# Redesigning a minibinder against TtgW

The target was TtgW, a putative HTH-type transcriptional regulator from Actinomycetes.

Target sequence: MARSTAEETQRTRERVLQEAQAQFAARGYAGASLEEIATRASVTRGAVYHHFTNKSGLFQAVMGALQSQVAAEVRQAAENTGPDAEARLRAGCHAFVDAITEPSRLRILLVEAPSAVGWRAWREADAANSEVLLRGGLRECGVDAALIDAYVVQLSGAMNEAALWIADQRNSAESRTKSHRVLDAVLDSVQLACNGRE

Starting binder sequence: SPVEENIRNFLDDVADFRGDFRRYRRKLRRARGKKRRKIRQKIKQLRKEFKNFLKFQKKLYKQVVREERRRRRRRR

The two are predicted to dock like this:
């Protein structure tokens, strides 16, 4: 049977996203070429504009897809852990650092995004993806509801900076081990606060 | 603002077109024979696409300005 028009449109969109991700990772936002992206995806430049409106719109779509992938890996890591809320939060946070330090993801999400689309657009996409999981995990651990927003901001910032530091250390095993060890110490302090020991 | 964002995005896309024209012009200088004709055809097609982009951008800019005026009227 012939595929529906909606299915064909979705496959075209996905091909363009894949080629765009590769170019943004290799050349950055400014260095990417819509002509080459379109050519490699076997579509016209006009089709790219139809799906994504402009270069910034294409970058935002790639950014959103990558943030969804990171969130899925975080969710899976937490779900693979037993029912203990504290263990689930810990597994999710470690998975986040591992997922976002994948070289192409890190460049697009943490290096290119601020100058390409701004931190507001990045935070809005993160709010729909990984932040939901972090907020839920903190709530399950019994973190004071009045402080959850601050915990989310500070923990997310710490993990993003750890990811940037790992990249600066050329993704070395030592930098990863140190980052994950420190992350455990930070998470231990969250657990103590939940137990009423500040 | 939405209008400032539209202008920024327009300039990004113009820069993208300009880069592609520059790359084709470099290829044309190095090419000979039938390859030159193919490159000239691609440059012609890129010019057509740029003209269509300008028409699209003009419509989009008018729409963005119209929506901004409508939003401001609702605030009064």

Every verdict on binding came from a predicted interface, so structures and outcomes alike were computed rather than measured.

## 1. Y24→H

We began in the binder's first helix with Y24→H, at a tyrosine that hydrogen-bonded to the target's E35. The mutant was a better predicted binder and became the current lead.

Histidine kept the hydrogen bond and also rested against E35. Next door, the binder's R23 gained a salt bridge to target E35 and contact with target E36. Perhaps the smaller ring let both side chains settle against this acidic patch.

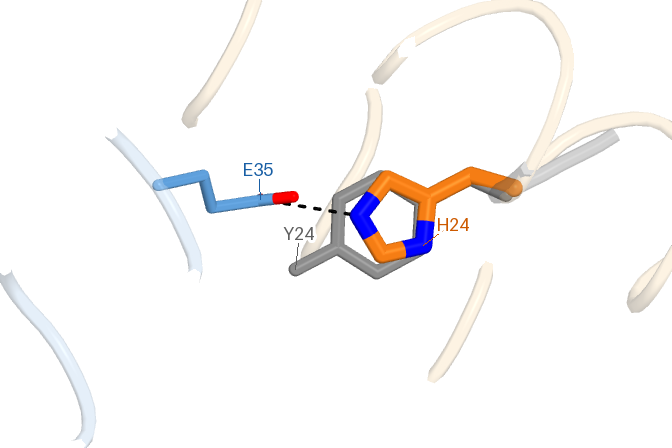
Y24→H beside target E35, with the old side chain in gray, the new one in orange and the target in blue. Dashes in these pictures mark polar contacts in a single prediction; the text goes by what most predictions agree on, which may be fewer bonds.

## 2. F17→S and K42→R

The binder's F17, in the first helix, lay against target R45 and Y49, while its K42, in the second, had no steady partner. Combining F17→S with K42→R brought a large predicted loss.

The mutant could not be placed reliably on the target. Serine offers little of a ring's packing surface, which made it the likelier culprit.

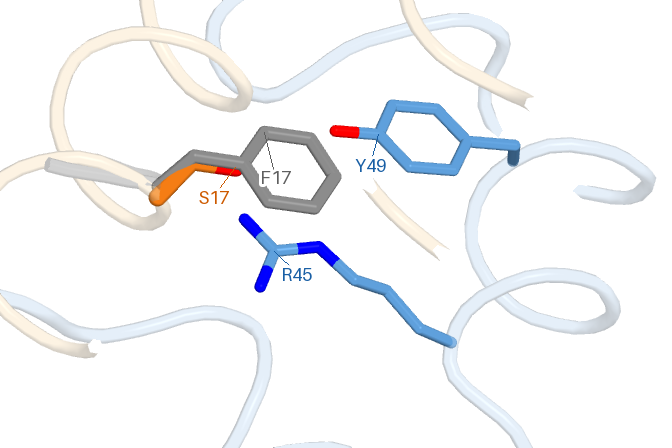
F17→S, overlaid on the earlier design's pose, with target R45 and Y49.

## 3. E5→Q and H24→Y

Here E5→Q altered a first-helix residue with no lasting target contact, and H24→Y restored tyrosine opposite target E35. This mutant was predicted to bind worse than the current lead.

The hydrogen bond survived, but the ring's packing went, as did the contacts binder R23 had gained. That mirrored the first mutant and pointed to the tyrosine.

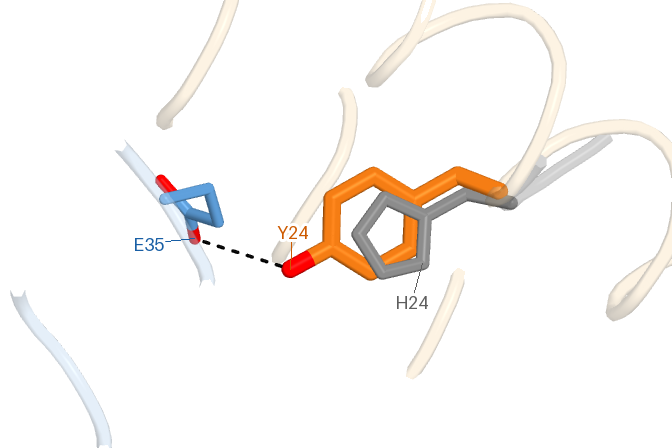
H24→Y beside target E35.

## 4. R23→E and K42→N

Next came R23→E, at an arginine salt-bridged to target E35 and E36, together with K42→N at the unengaged lysine. The result was a poorer predicted binder.

Neither new residue held a target contact. Glutamate cannot replace arginine as a partner for two acids, so the charge reversal probably mattered more, though it was not tested alone.

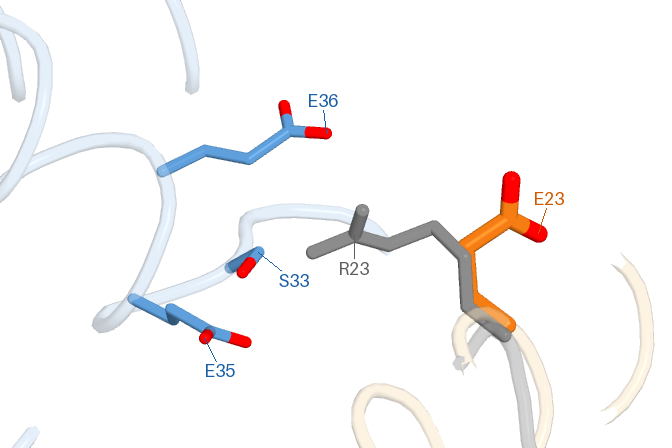
R23→E with target S33, E35 and E36.

## 5. L60→Y

In the second helix, L60→Y enlarged a side chain that touched target T53. Predicted binding was about the same, and the current lead stayed.

Tyrosine still touched T53, while binder R23 lost its packing against target E36. The extra bulk apparently found nothing useful to do.

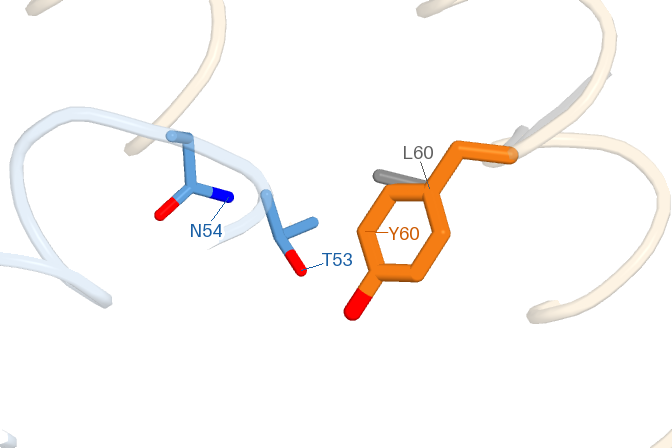
L60→Y with target T53 and N54.

## 6. N9→H and F17→E

This mutant paired N9→H, at a first-helix contact with target N54, and F17→E, opposite target R45 and Y49. It was predicted to bind far worse.

No dependable bound arrangement emerged. You might expect glutamate to suit R45, but any attraction may have been a poor trade for the ring's packing. The histidine could also have contributed.

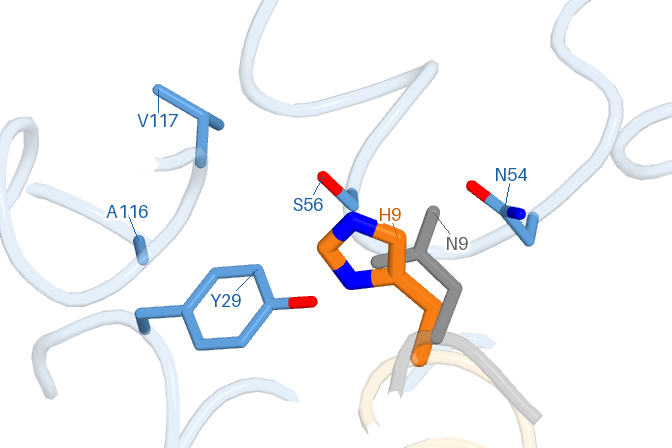
N9→H with target Y29, N54, S56, A116 and V117.

## 7. E5→Q

What about E5→Q alone, where the glutamate had no steady partner? Predicted binding was essentially unchanged, and the change was not kept.

Glutamine found no partner either. That strengthened the case that H24→Y had caused the third mutant's loss.

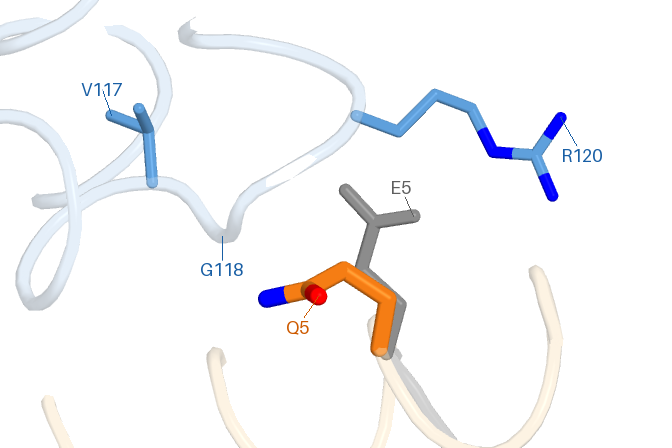
E5→Q with target V117, G118 and R120.

## 8. D20→K

In the first helix, D20 hydrogen-bonded to target S33 and formed a salt bridge with target R45, but also sat against the target's like-charged E35. Reversing its charge with D20→K produced a large predicted loss.

The binder's placement became uncertain, and here a single change was responsible. Lysine might have suited E35, but it presumably gave up the salt bridge and repelled R45.

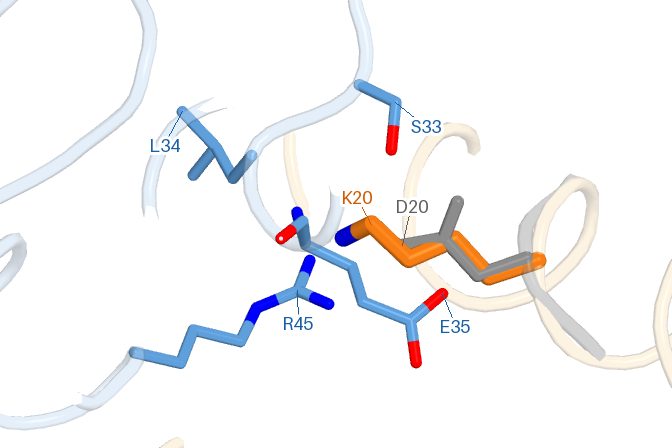
D20→K, overlaid on the earlier design's pose, with target S33, L34, E35 and R45.

## 9. N9→L and F17→W

N9→L made the residue touching target N54 hydrophobic, and F17→W enlarged the ring against target R45 and Y49. This was a far poorer predicted binder.

Yet both positions kept their partners: leucine added target S56, and tryptophan hydrogen-bonded to Y49. Elsewhere, binder K42 replaced R23 in bridging to target E35, and packing was lost between binder R23 and target E36, and between binder E49 and target R45. The bigger ring may have shifted the helices, but the contacts did not readily explain so large a loss.

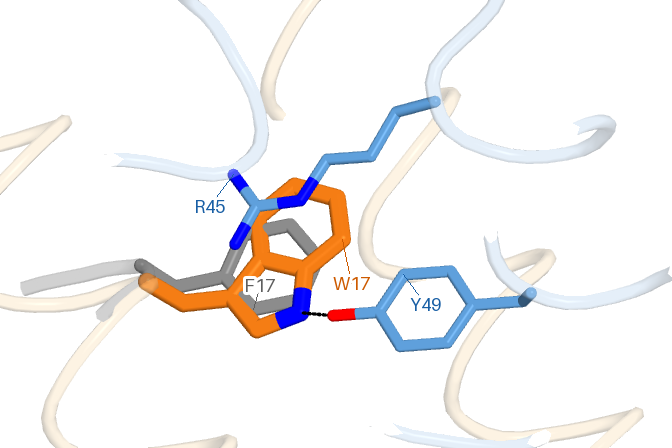
F17→W with target R45 and Y49.

## 10. F17→L and L46→I

F17→L put an aliphatic side chain opposite target R45 and Y49, while L46→I altered a second-helix residue that grazed target E35 and R45. A large predicted loss followed.

Binder L17 reached R45 but no longer Y49, and binder R23 stopped leaning on target E36. A new salt bridge from binder E49 to R45 did not compensate. Hydrophobicity alone seemed insufficient at position 17, although the isoleucine may have shared the blame.

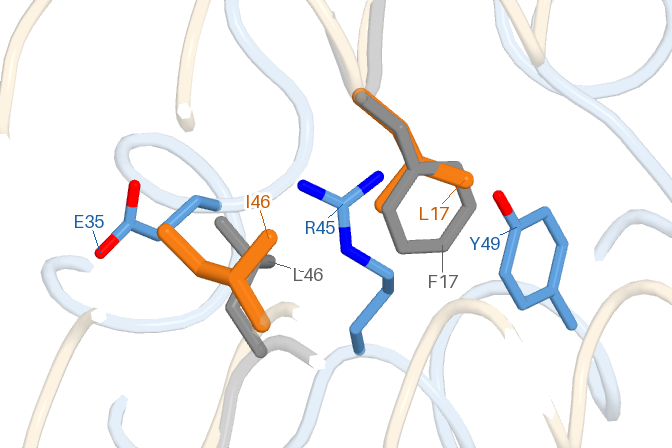
F17→L and L46→I with target E35, R45 and Y49.

## 11. F17→R and F56→W

Then F17→R replaced that same ring, and F56→W enlarged a second-helix contact with target T53. Together they were predicted to bind much worse.

The modelled complex was too uncertain to read. Plausibly, arginine both sacrificed the ring's fit against target Y49 and put positive charge beside target R45; the tryptophan's part remained unknown.

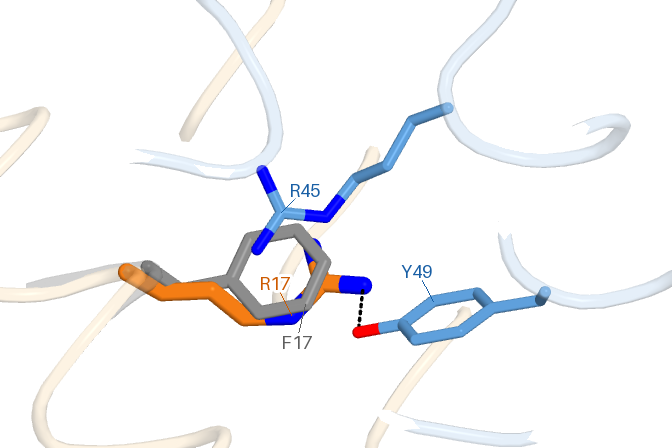
F17→R with target R45 and Y49.

## 12. R23→Y and H24→N

The binder's R23 bridged to target E35 and E36, and its H24 hydrogen-bonded to and rested against E35. With R23→Y and H24→N, the mutant was a much poorer predicted binder.

It found no convincing position on the target. Removing the positive charge and the histidine ring together probably left the acidic patch poorly matched.

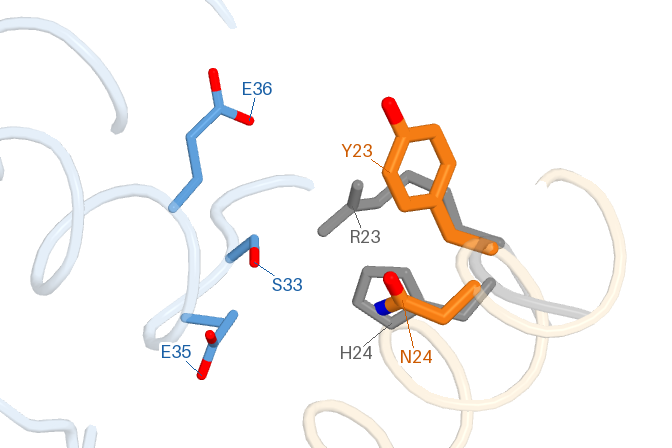
R23→Y and H24→N with target S33, E35 and E36.

## 13. L46→A and E49→D

Two second-helix side chains were shortened: L46→A, where leucine brushed target E35 and R45, and E49→D, where glutamate lay against R45. The pair gave a predicted gain, and this mutant became the current lead.

Binder A46 grazed only E35, and D49 still touched R45. Binder D13 gained a hydrogen bond to target Y49, while binder R23 lost its salt bridge to E35 and its packing against target E36. Shorter side chains may have let the binder seat better around R45 and Y49, but neither change could be credited alone.

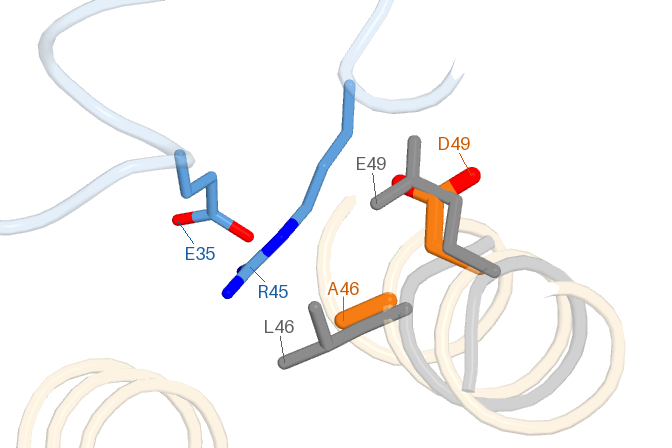
E49→D and L46→A with target E35 and R45.

## 14. D13→Q and L60→T

The binder's D13, in the first helix, nestled among target Y49, N54 and K55, hydrogen-bonding to Y49 and the K55 backbone. Its L60 only skimmed target T53. D13→Q with L60→T caused a large predicted loss.

No trustworthy binding geometry remained. Suspicion fell mainly on glutamine, which is longer than aspartate and uncharged, and so might not have fitted that network.

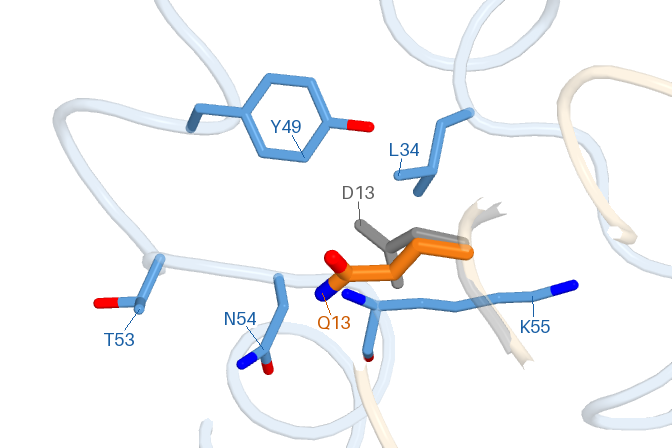
D13→Q, overlaid on the earlier design's pose, with target L34, Y49, T53, N54 and K55.

## 15. D12→R and F53→L

D12→R replaced a first-helix aspartate that touched and hydrogen-bonded to target Y29, and F53→L removed a second-helix ring lying against target Y49. The mutant was predicted to bind far worse.

Where it sat on the target was unclear. Either the disturbed hydrogen bond or reduced packing around Y49 could have been responsible.

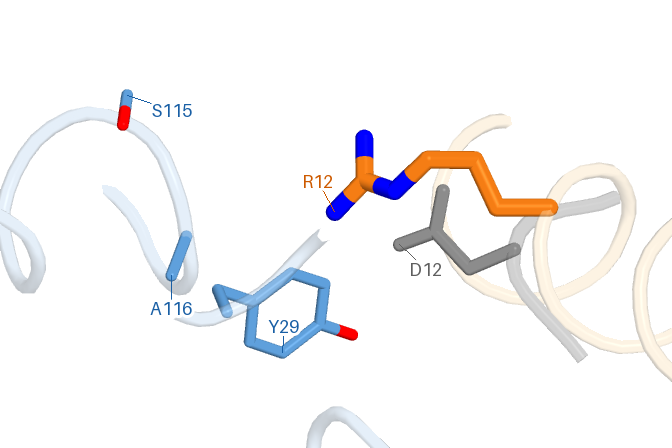
D12→R with target Y29, S115 and A116.

## 16. R71→L and R76→Q

R71→L, late in the second helix, and R76→Q, in the binder's tail, replaced arginines with no steady target contact. Predicted binding hardly moved, so the current lead stood.

Neither replacement engaged the target, though binder L60 settled against target T53. These positions were probably too remote to matter.

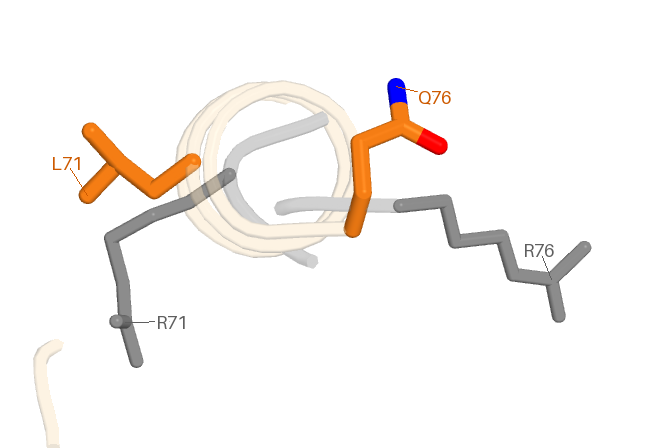
R71→L and R76→Q, with no target residue close enough to draw.

## What the predictions favored

The best design was mutant 13, carrying Y24→H, L46→A and E49→D. It was a far better predicted binder than the start, with a confidently modelled interface.

Final binder sequence: SPVEENIRNFLDDVADFRGDFRRHRRKLRRARGKKRRKIRQKIKQARKDFKNFLKFQKKLYKQVVREERRRRRRRR

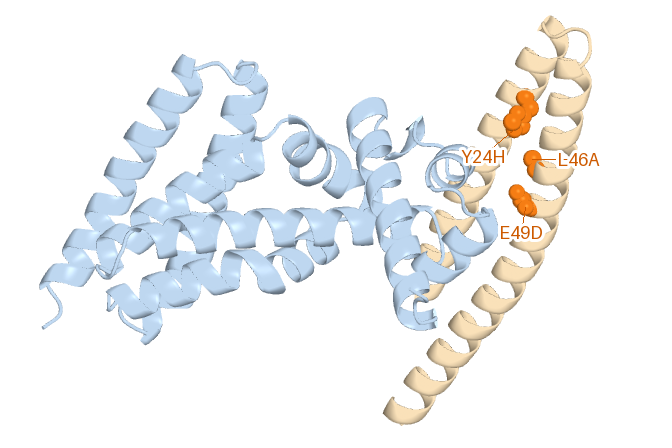
The final complex, with the target in pale blue, the binder in pale orange and side chains differing from the start as orange spheres.

So what did this target want? The predictions favored a row of short acids along the binder's first helix: D12 against target Y29, D13 against target Y49 and the K55 backbone, D16 bridging target R45 and K55, and D20 engaging target S33 and R45. Of these, only D20 was tested alone, and D16 was never changed.

They also favored phenylalanine at binder position 17, joined by F53 and F56 around target Y49. Every mutant replacing F17 suffered a large predicted loss, although each carried a second change. Facing target E35, histidine outdid tyrosine at binder position 24, and the shorter pair A46 and D49 suited the second helix. Binder R23 seemed useful early on, but the best design did without its salt bridges.

Changes at binder positions 5, 60, 71 and 76 could be tolerated without predicted benefit. What the predictions argued against was lysine at binder position 20 and, less certainly, an acid at 23, disturbing D12 or D13, or trading F17 for something smaller, larger or charged.